Designing a minibinder against a Flavobacteriaceae nucleotidyltransferase family protein

A phenylalanine on a target helix offers its aromatic ring to the binder, at a site where leucines, isoleucines and a strand edge lie among charged residues. The target is a nucleotidyltransferase family protein from Flavobacteriaceae, possibly a single domain of it, and the binder has 85 residues. Every structure and outcome here is a computed prediction, and none is a laboratory measurement.

Target sequence: METLAIAKGLKLNDCWVGAGLIRNAVWDSLHQIKTTKRNDIDVVFFDATTLSEALEKEIEAKLIQINPNVKWSVKNQARMHLRNNHKQYSNTENAISYWPETATAIAARLNPNEEIEILAPHGLNDLFNLVVAPTPNFDWNMFQERIEEKQWKKQWKNLKVIQTKEKK

Starting binder: NDDELRKLIQEGVQNASKSQPKGPPVRFVGNFDKIDPSNPNYDLIRKLQERKKEFEKRSSDDDDDDESFTIKILLTLLIAKLLQQ

Predicted structure:
Amino acid sequence: METLAIAKGLKLNDCWVGAGLIRNAVWDSLHQIKTTKRNDIDVVFFDATTLSEALEKEIEAKLIQINPNVKWSVKNQARMHLRNNHKQYSNTENAISYWPETATAIAARLNPNEEIEILAPHGLNDLFNLVVAPTPNFDWNMFQERIEEKQWKKQWKNLKVIQTKEKK
Amino acid sequence: NDDELRKLIQEGVQNASKSQPKGPPVRFVGNFDKIDPSNPNYDLIRKLQERKKEFEKRSSDDDDDDESFTIKILLTLLIAKLLQQ
């Protein structure tokens, strides 16, 4: 069953599939790497009426039953401001705008007409230009630490990691 | 068939990577009726749309895999990006 169709079937409010799965597909293509099976899938949604982490874990458990070969992450963006020490987000798009990198702050879903919808609050230019830059409000030291941990240039050698904190 | 799709995606990627850093926010739905004929990527966008429709039609027959998802997403992203140029 297709990943977007599975996520739509959850019937969660303002629900999207995002982040690394989409970014990696573009980076693979730009490096002419054959796409390999992905086992990390991020499902994000926004529902301020329920802020339960237990609900997220229940949904993850159901997704694992559907496809146990995938590492599912389900996160209600309405509760993520507490973890990130931000003001409360207004919707999933707003929450995505604070994700670590502009190339990672991208999501997709199936709309009611079975059409693919793309959401990229910081646009697609950095992604297609292989630029790895923090989103405007993401902490610079956390960005540098994340890039050091990820070691993305080992797989995608042409990535252009921003080395200097951008002034506003 | 698959070779033609791969070549078309590569052409799309090459044209999409000619843009400035960052760029405007994107909210895009993959179904639209018209493409502005004055868009410098008009022919390429039309070809990408035709191949996307063909690919979606084939994969709706319950052949669910990660490669099919990746290709559908990539085609949609390319169309969205090229429409902005």
């Amino acid at each position: 069953m297709e990943t977007l169709a599975i996520a739509k079937g959850l019937k969660l409010n303002d629900c999207w599939v995002g982040a690394g799965l989409i970014r990696n597909a573009v980076w693979d293509s730009l490096h002419q790497i054959k796409t390999t099976k992905r086992n990390d899938i991020d499902v994000v949604f926004f529902d301020a009426t329920t802020l339960s982490e237990a609900l997220e874990k229940e949904i993850e458990a159901k997704l694992i039953q559907i496809n146990p070969n995938v590492k599912w992450s389900v996160k209600n963006q309405a509760r993520m401001h507490l973890r990130n020490n931000h003001k409360q987000y207004s919707n999933t798009e707003n929450a995505i705008s604070y994700w670590p990198e502009t190339a990672t702050a991208i999501a997709a879903r199936l709309n009611p007409n079975e059409e693919i919808e793309i959401l990229a609050p910081h646009g697609l230019n950095d992604l297609f230009n292989l630029v790895v830059a923090p989103t405007p409000n993401f902490d610079w030291n956390m960005f540098q630490e994340r890039i050091e941990e990820k070691q993305w240039k080992k797989q995608w050698k042409n990535l252009k990691v921003i080395q200097t904190k951008e002034k506003k | 068939n698959d070779d033609e799709l791969r070549k078309l995606i590569q052409e799309g990627v090459q044209n999409a990577s000619k843009s400035q850093p960052k760029g405007p926010p994107v909210r895009f739905v993959g179904n639209f009726d018209k493409i502005d004929p004055s868009n410098p990527n008009y022919d390429l966008i039309r070809k990408l749309q035709e191949r996307k429709k063909e690919f979606e039609k084939r994969s709706s027959d319950d052949d669910d895999d990660d490669e099919s998802f990746t290709i559908k997403i990539l085609l949609t992203l390319l169309i969205a990006k090229l429409l902005q140029q």

That phenylalanine is the target's Phe128. The binder's first and third helices both meet it, while a short binder strand pairs with the target's backbone at Ile118 and Ala120. Each step makes substitutions in the best binder so far, called the reference.

What happens with P25W, F28S, E56D and L74D?

Result: The variant is far less likely to bind, by the model, and has no reliable pose. In the reference, the binder's Pro25 rests on the target's Pro121, Phe28 on its Ile118, and Leu74 on its Val26 and Ser29; Glu56 only grazes the target. A small polar serine and a charged aspartate plausibly suit those greasy surfaces poorly, though no substitution is isolated.

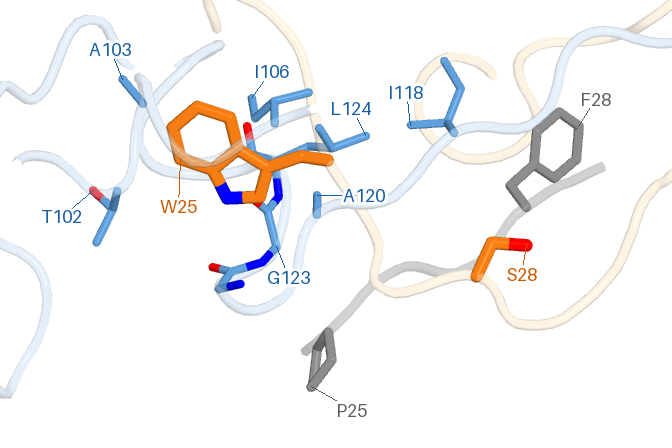
P25W and F28S laid onto the earlier pose near target Ile118, Ala120 and Leu124, with old side chains gray, new ones orange and target residues blue. Throughout, dashed lines are the polar contacts of just the one model drawn; some don't hold up in repeat predictions, and the text doesn't count them.

How do A16V, K22Y, G30N and K81R fare?

Result: The calculation is essentially indifferent, so the reference stays. The binder's Val16 and Arg81 keep their predecessors' contact with target Phe128. Tyr22 trades a salt bridge to the target's Glu166 for packing on its Thr102 and Pro136, while Asn30 loses a backbone hydrogen bond to its Ile116. Gains and losses may cancel.

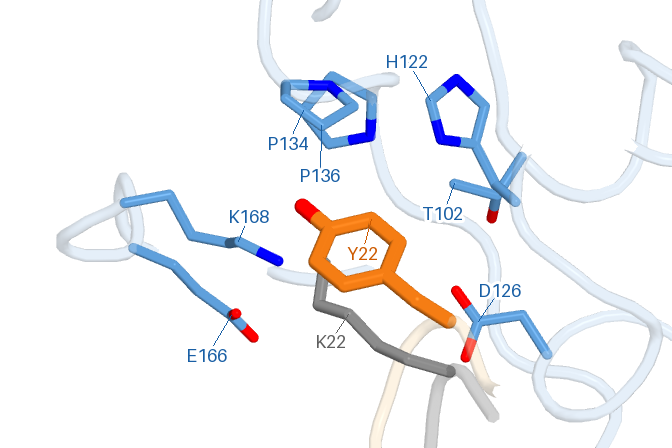
K22Y beside target Thr102, Pro136 and Glu166.

What about F28I in the strand, with I73Y in the third helix?

Result: The pair is predicted to impair binding severely, and no dependable pose emerges. The original side chains lie against the target's Ile118 and Ile22, respectively. Isoleucine may not fill the ring's space, or tyrosine may be too bulky and polar for position 73.

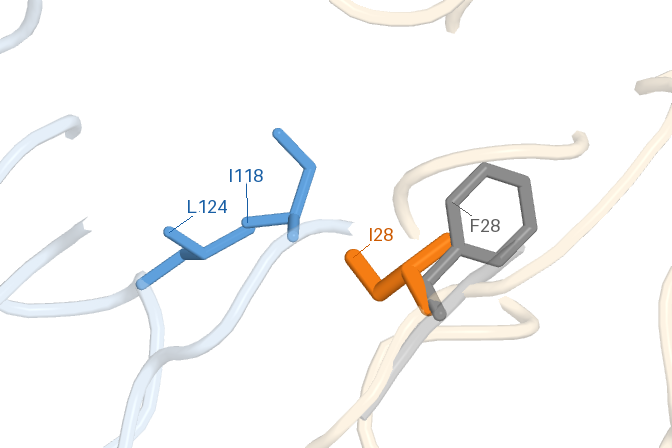
F28I near target Ile118 and Leu124.

Where do R27E, D66E, F69Y and L78Q lead?

Result: The calculation strongly disfavors them and cannot place the binder with confidence. The binder's Arg27 forms salt bridges with target Glu93 and Glu117, so a glutamate there would be expected to repel them. The other substitutions lengthen an acid near target Lys37 and add polarity against target Leu4 and Phe128, so the cause may be shared.

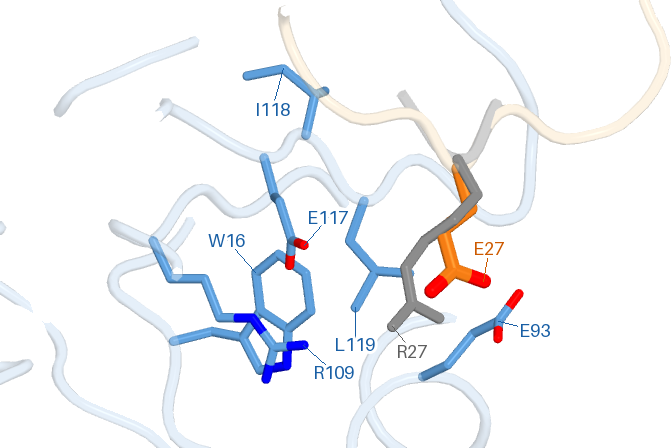
R27E among target Trp16, Glu93, Arg109 and Glu117.

What do D65S and F69M do in the third helix?

Result: Together they are predicted to improve binding, and the variant becomes the reference. Position 65 has no lasting target contact before or after. Met69 keeps the packing on target Thr3 and Leu4 but exchanges Leu21 for Glu2. Elsewhere, the binder's Ile73 reaches target Leu4, while Phe28 stops packing on target Ile118. A flexible methionine may let the helix settle better, though removing an acid could also help.

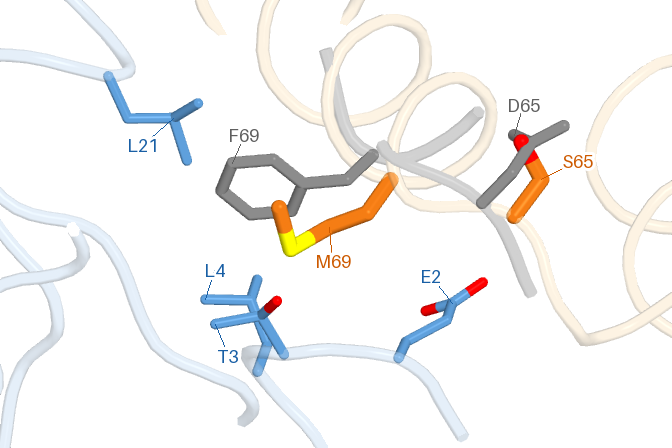
F69M and D65S, with target Glu2, Thr3, Leu4 and Leu21.

Do A16S and D66E make a difference?

Result: Predicted binding is about the same, and neither is kept. The binder's Ser16 still touches target Phe128, and Glu66 lies against target Arg38, where the shorter aspartate hardly met the target. Because D66E is tolerated here, it seems a less likely cause of the earlier loss alongside R27E.

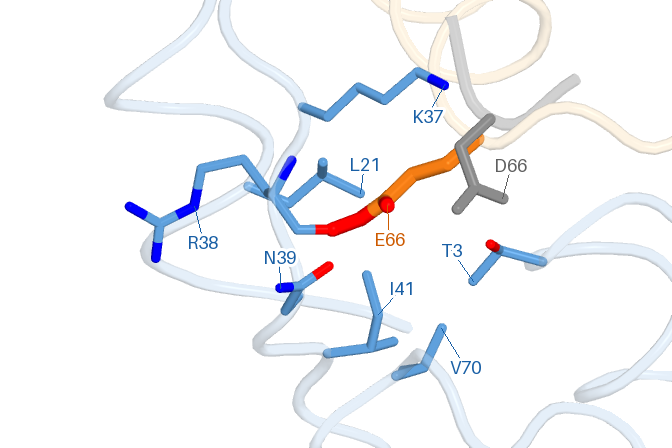
D66E near target Lys37, Arg38 and Asn39.

What follows from Q10V and A80L?

Result: By the model, this binder is much less likely to bind. Val10 cannot make the hydrogen bond that Gln10 gives to the target's Ser29 backbone. Leu80 gains packing on target Ile118, but the binder's Leu77 loses target Ile22 and its Pro25 loses target Pro121. The larger leucine may push its neighbors out of place.

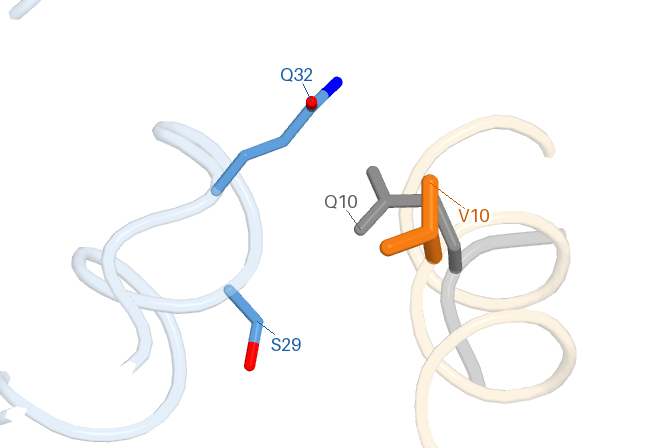
Q10V beside target Ser29 and Gln32.

How does the model treat R27V, V29R, I73L and L77Y?

Result: It predicts a steep loss of binding and finds no trustworthy pose. Valine removes the binder's Arg27 salt bridges, and tyrosine brings a large ring and a hydroxyl where Leu77 fits among target Ile22, Ile118, Leu124 and Phe128. Either could be costly, as could reshaping Ile73 against target Leu4 and Ile22, or replacing Val29 beside target Glu115 and Glu117.

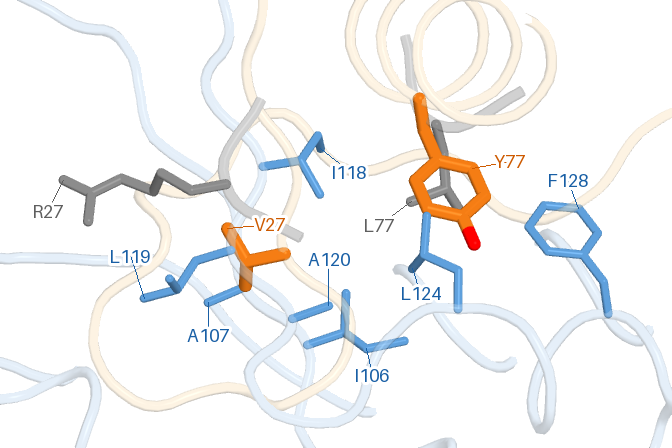
L77Y and R27V laid onto the earlier pose, with target Ile118, Leu119, Leu124 and Phe128.

What if F28A is paired with K81R?

Result: The pair is disfavored by the calculation. The binder's Ala28 keeps the backbone bond to target Ile118, and Arg81 keeps the hydrogen bond to target Asn125, though not the packing on it. These contacts explain little. Since K81R appeared in a neutral step, suspicion leans toward the lost ring, which might support the binder's own fold.

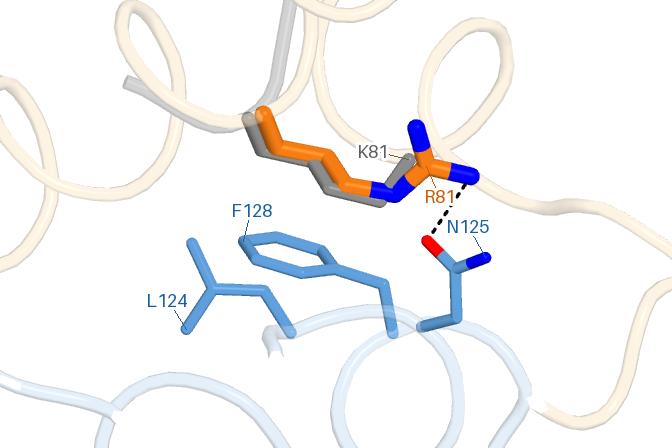
K81R against target Leu124, Asn125 and Phe128.

What comes of N31T and M69W?

Result: The model sees no real change in the likelihood of binding, and the reference stands. The binder's Thr31 still hydrogen-bonds to target Glu115 but no longer packs on it. Trp69 extends to target Val17 and Leu21 and hydrogen-bonds to Thr3. There seems to be room for a large ring, yet the added contact brings this pair no net gain.

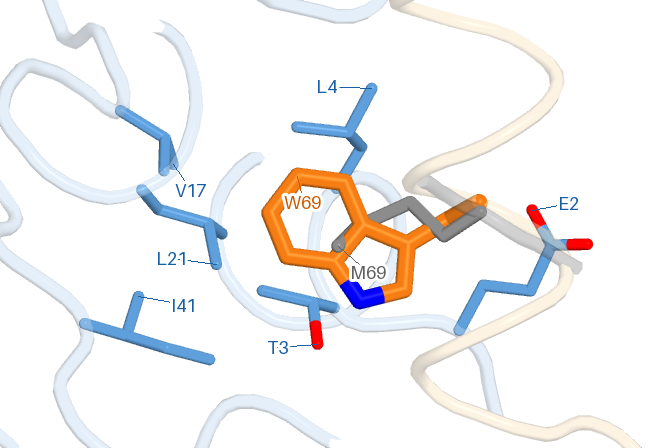
M69W among target Thr3, Leu4, Val17 and Leu21.

How do P24A, V29K, D63N and K72R turn out?

Result: This variant is more likely to bind, by the model, and is the new reference. The binder's Arg72 gives up lysine's salt bridge to target Glu2, instead bonding to the target's Glu114 backbone and lying on its Ile116. Asn63 removes a negative charge near target Glu2, which may relieve repulsion. Lys29 trades packing on target Glu115 and Glu117 for a backbone bond to Asn111, and Ala24 stays peripheral. The binder's Phe28 also regains its packing on target Ile118. The credit cannot be divided.

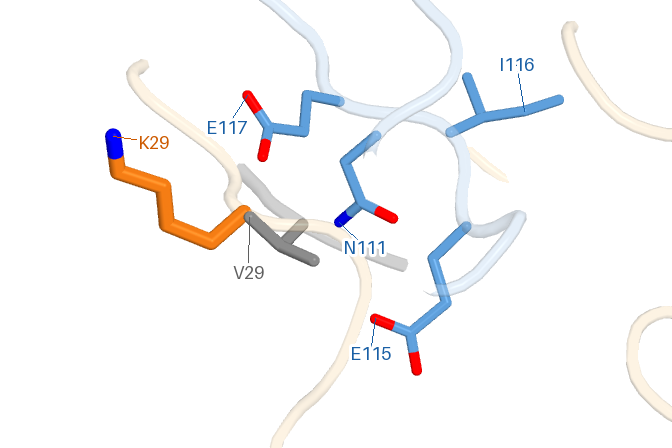
V29K near target Asn111, Glu115 and Glu117.

What is the effect of L74Y and L78K?

Result: Binding is predicted to suffer greatly. The binder's Tyr74 keeps target Val26 and adds Ser29 and Phe128, while Lys78 still lies on that ring. Contact survives, but a bulky phenol and a positive charge may be poor replacements for leucines on a largely nonpolar surface.

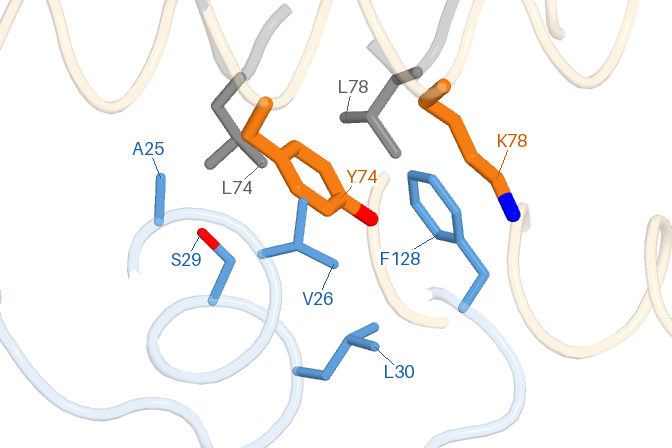
L74Y and L78K facing target Val26, Ser29 and Phe128.

And V13I, P21I, F28L and R72F?

Result: The set is heavily disfavored by the calculation. The binder's Ile13 adds contact with target Ser29, and Ile21 keeps a backbone bond to target Asn125. Leu28, however, loses the packing on target Ile118, and Phe72, though it lies on target Met1 and Ile116, cannot hydrogen-bond to the Glu114 backbone. Those losses, with weaker contact at target Asn111 and Glu115, may outweigh the gains.

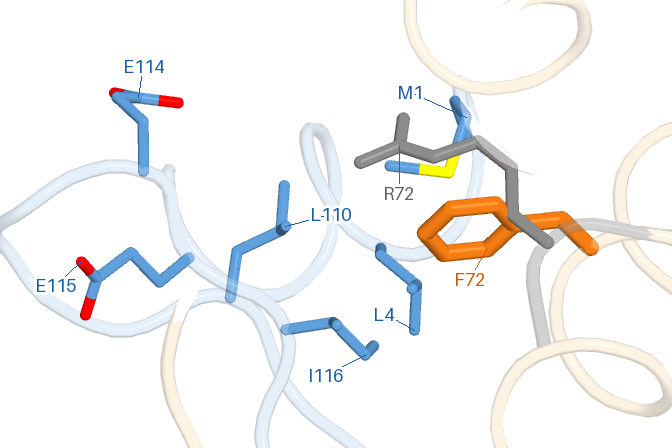
R72F beside target Met1, Glu114 and Ile116.

What do S19Y and G23D do in the loop before the strand?

Result: The calculation favors them, and both pass into the reference. The binder's Tyr19 has no persistent target contact, and Asp23, like the glycine, only brushes target His122, Gly123 and Asn125. Elsewhere, the binder's Gln20 gains a hydrogen bond to target Asn129, while its Lys81 loses one to target Asn125. Direct contacts do not explain the gain; a steadier loop is one possibility.

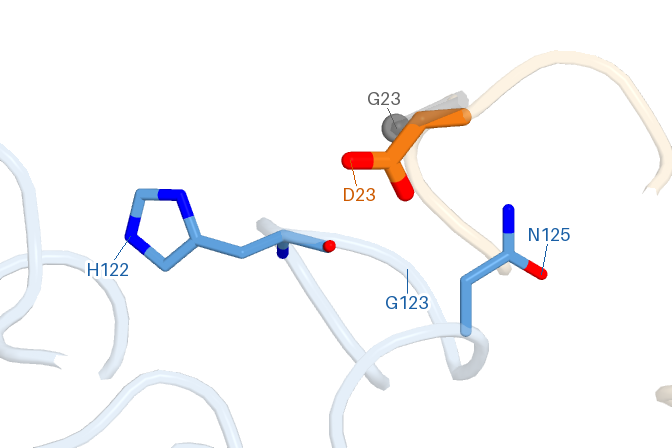
G23D next to target His122, Gly123 and Asn125.

How do A16S, D66H, R72V and L78M compare?

Result: They are predicted to impair binding sharply. The binder's His66 gains a hydrogen bond to target Asn39, and Met78 stays on target Phe128, but Ser16 now drifts off that ring. Val72 keeps target Ile116 while losing Met1 and the Glu114 backbone. As with R72F, the missing arginine is a plausible cause but is not isolated.

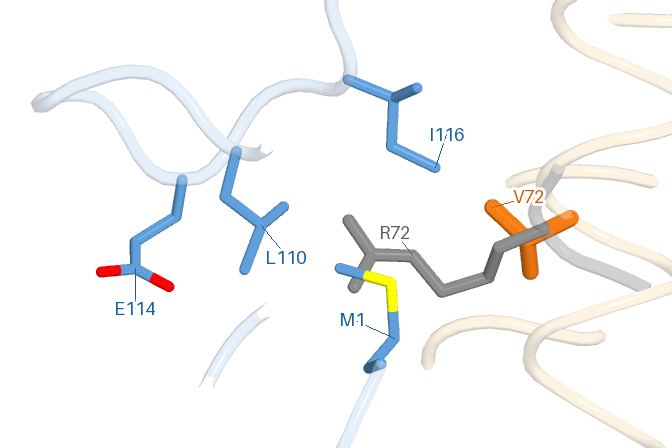
R72V near target Met1, Glu114 and Ile116.

The best design overall carries S19Y, G23D, P24A, V29K, D63N, D65S, F69M and K72R. It has a confidently modelled interface and is predicted to be far more likely to bind than the start.

Final binder: NDDELRKLIQEGVQNASKYQPKDAPVRFKGNFDKIDPSNPNYDLIRKLQERKKEFEKRSSDDNDSDESMTIRILLTLLIAKLLQQ

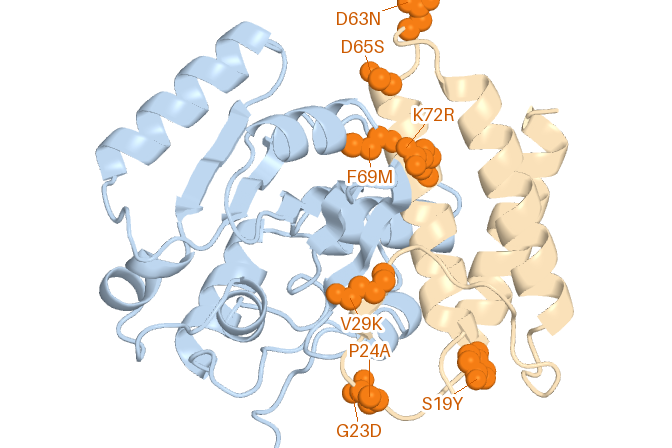
The final complex, with the target pale blue, the binder pale orange and the side chains that differ from the start as orange spheres.

What does this target want from a binder? The predictions favor aliphatic side chains along the third helix: Ile73 against target Leu4 and Ile22, Leu74 against target Val26, Leu77 against target Ile22 and Ile118, and Leu78 against target Phe128. The binder's Met69 suits the target's N-terminal residues, with tryptophan tolerated. Its strand should pair with target Ile118 and Ala120, keeping a ring at position 28 and Arg27 opposite target Glu93. Around this core, the favored designs use binder Gln10 to bond to target Ser29, binder Arg72 to reach the target's Glu114 backbone, and a neutral residue at binder position 63, near target Glu2.

The predictions argue against charges or bulky polar rings in place of the core leucines and isoleucine, against replacing the binder's Phe28, Arg27 or Arg72, and against adding bulk merely to gain contact. Because the substitutions always come in groups, each of these preferences remains an inference.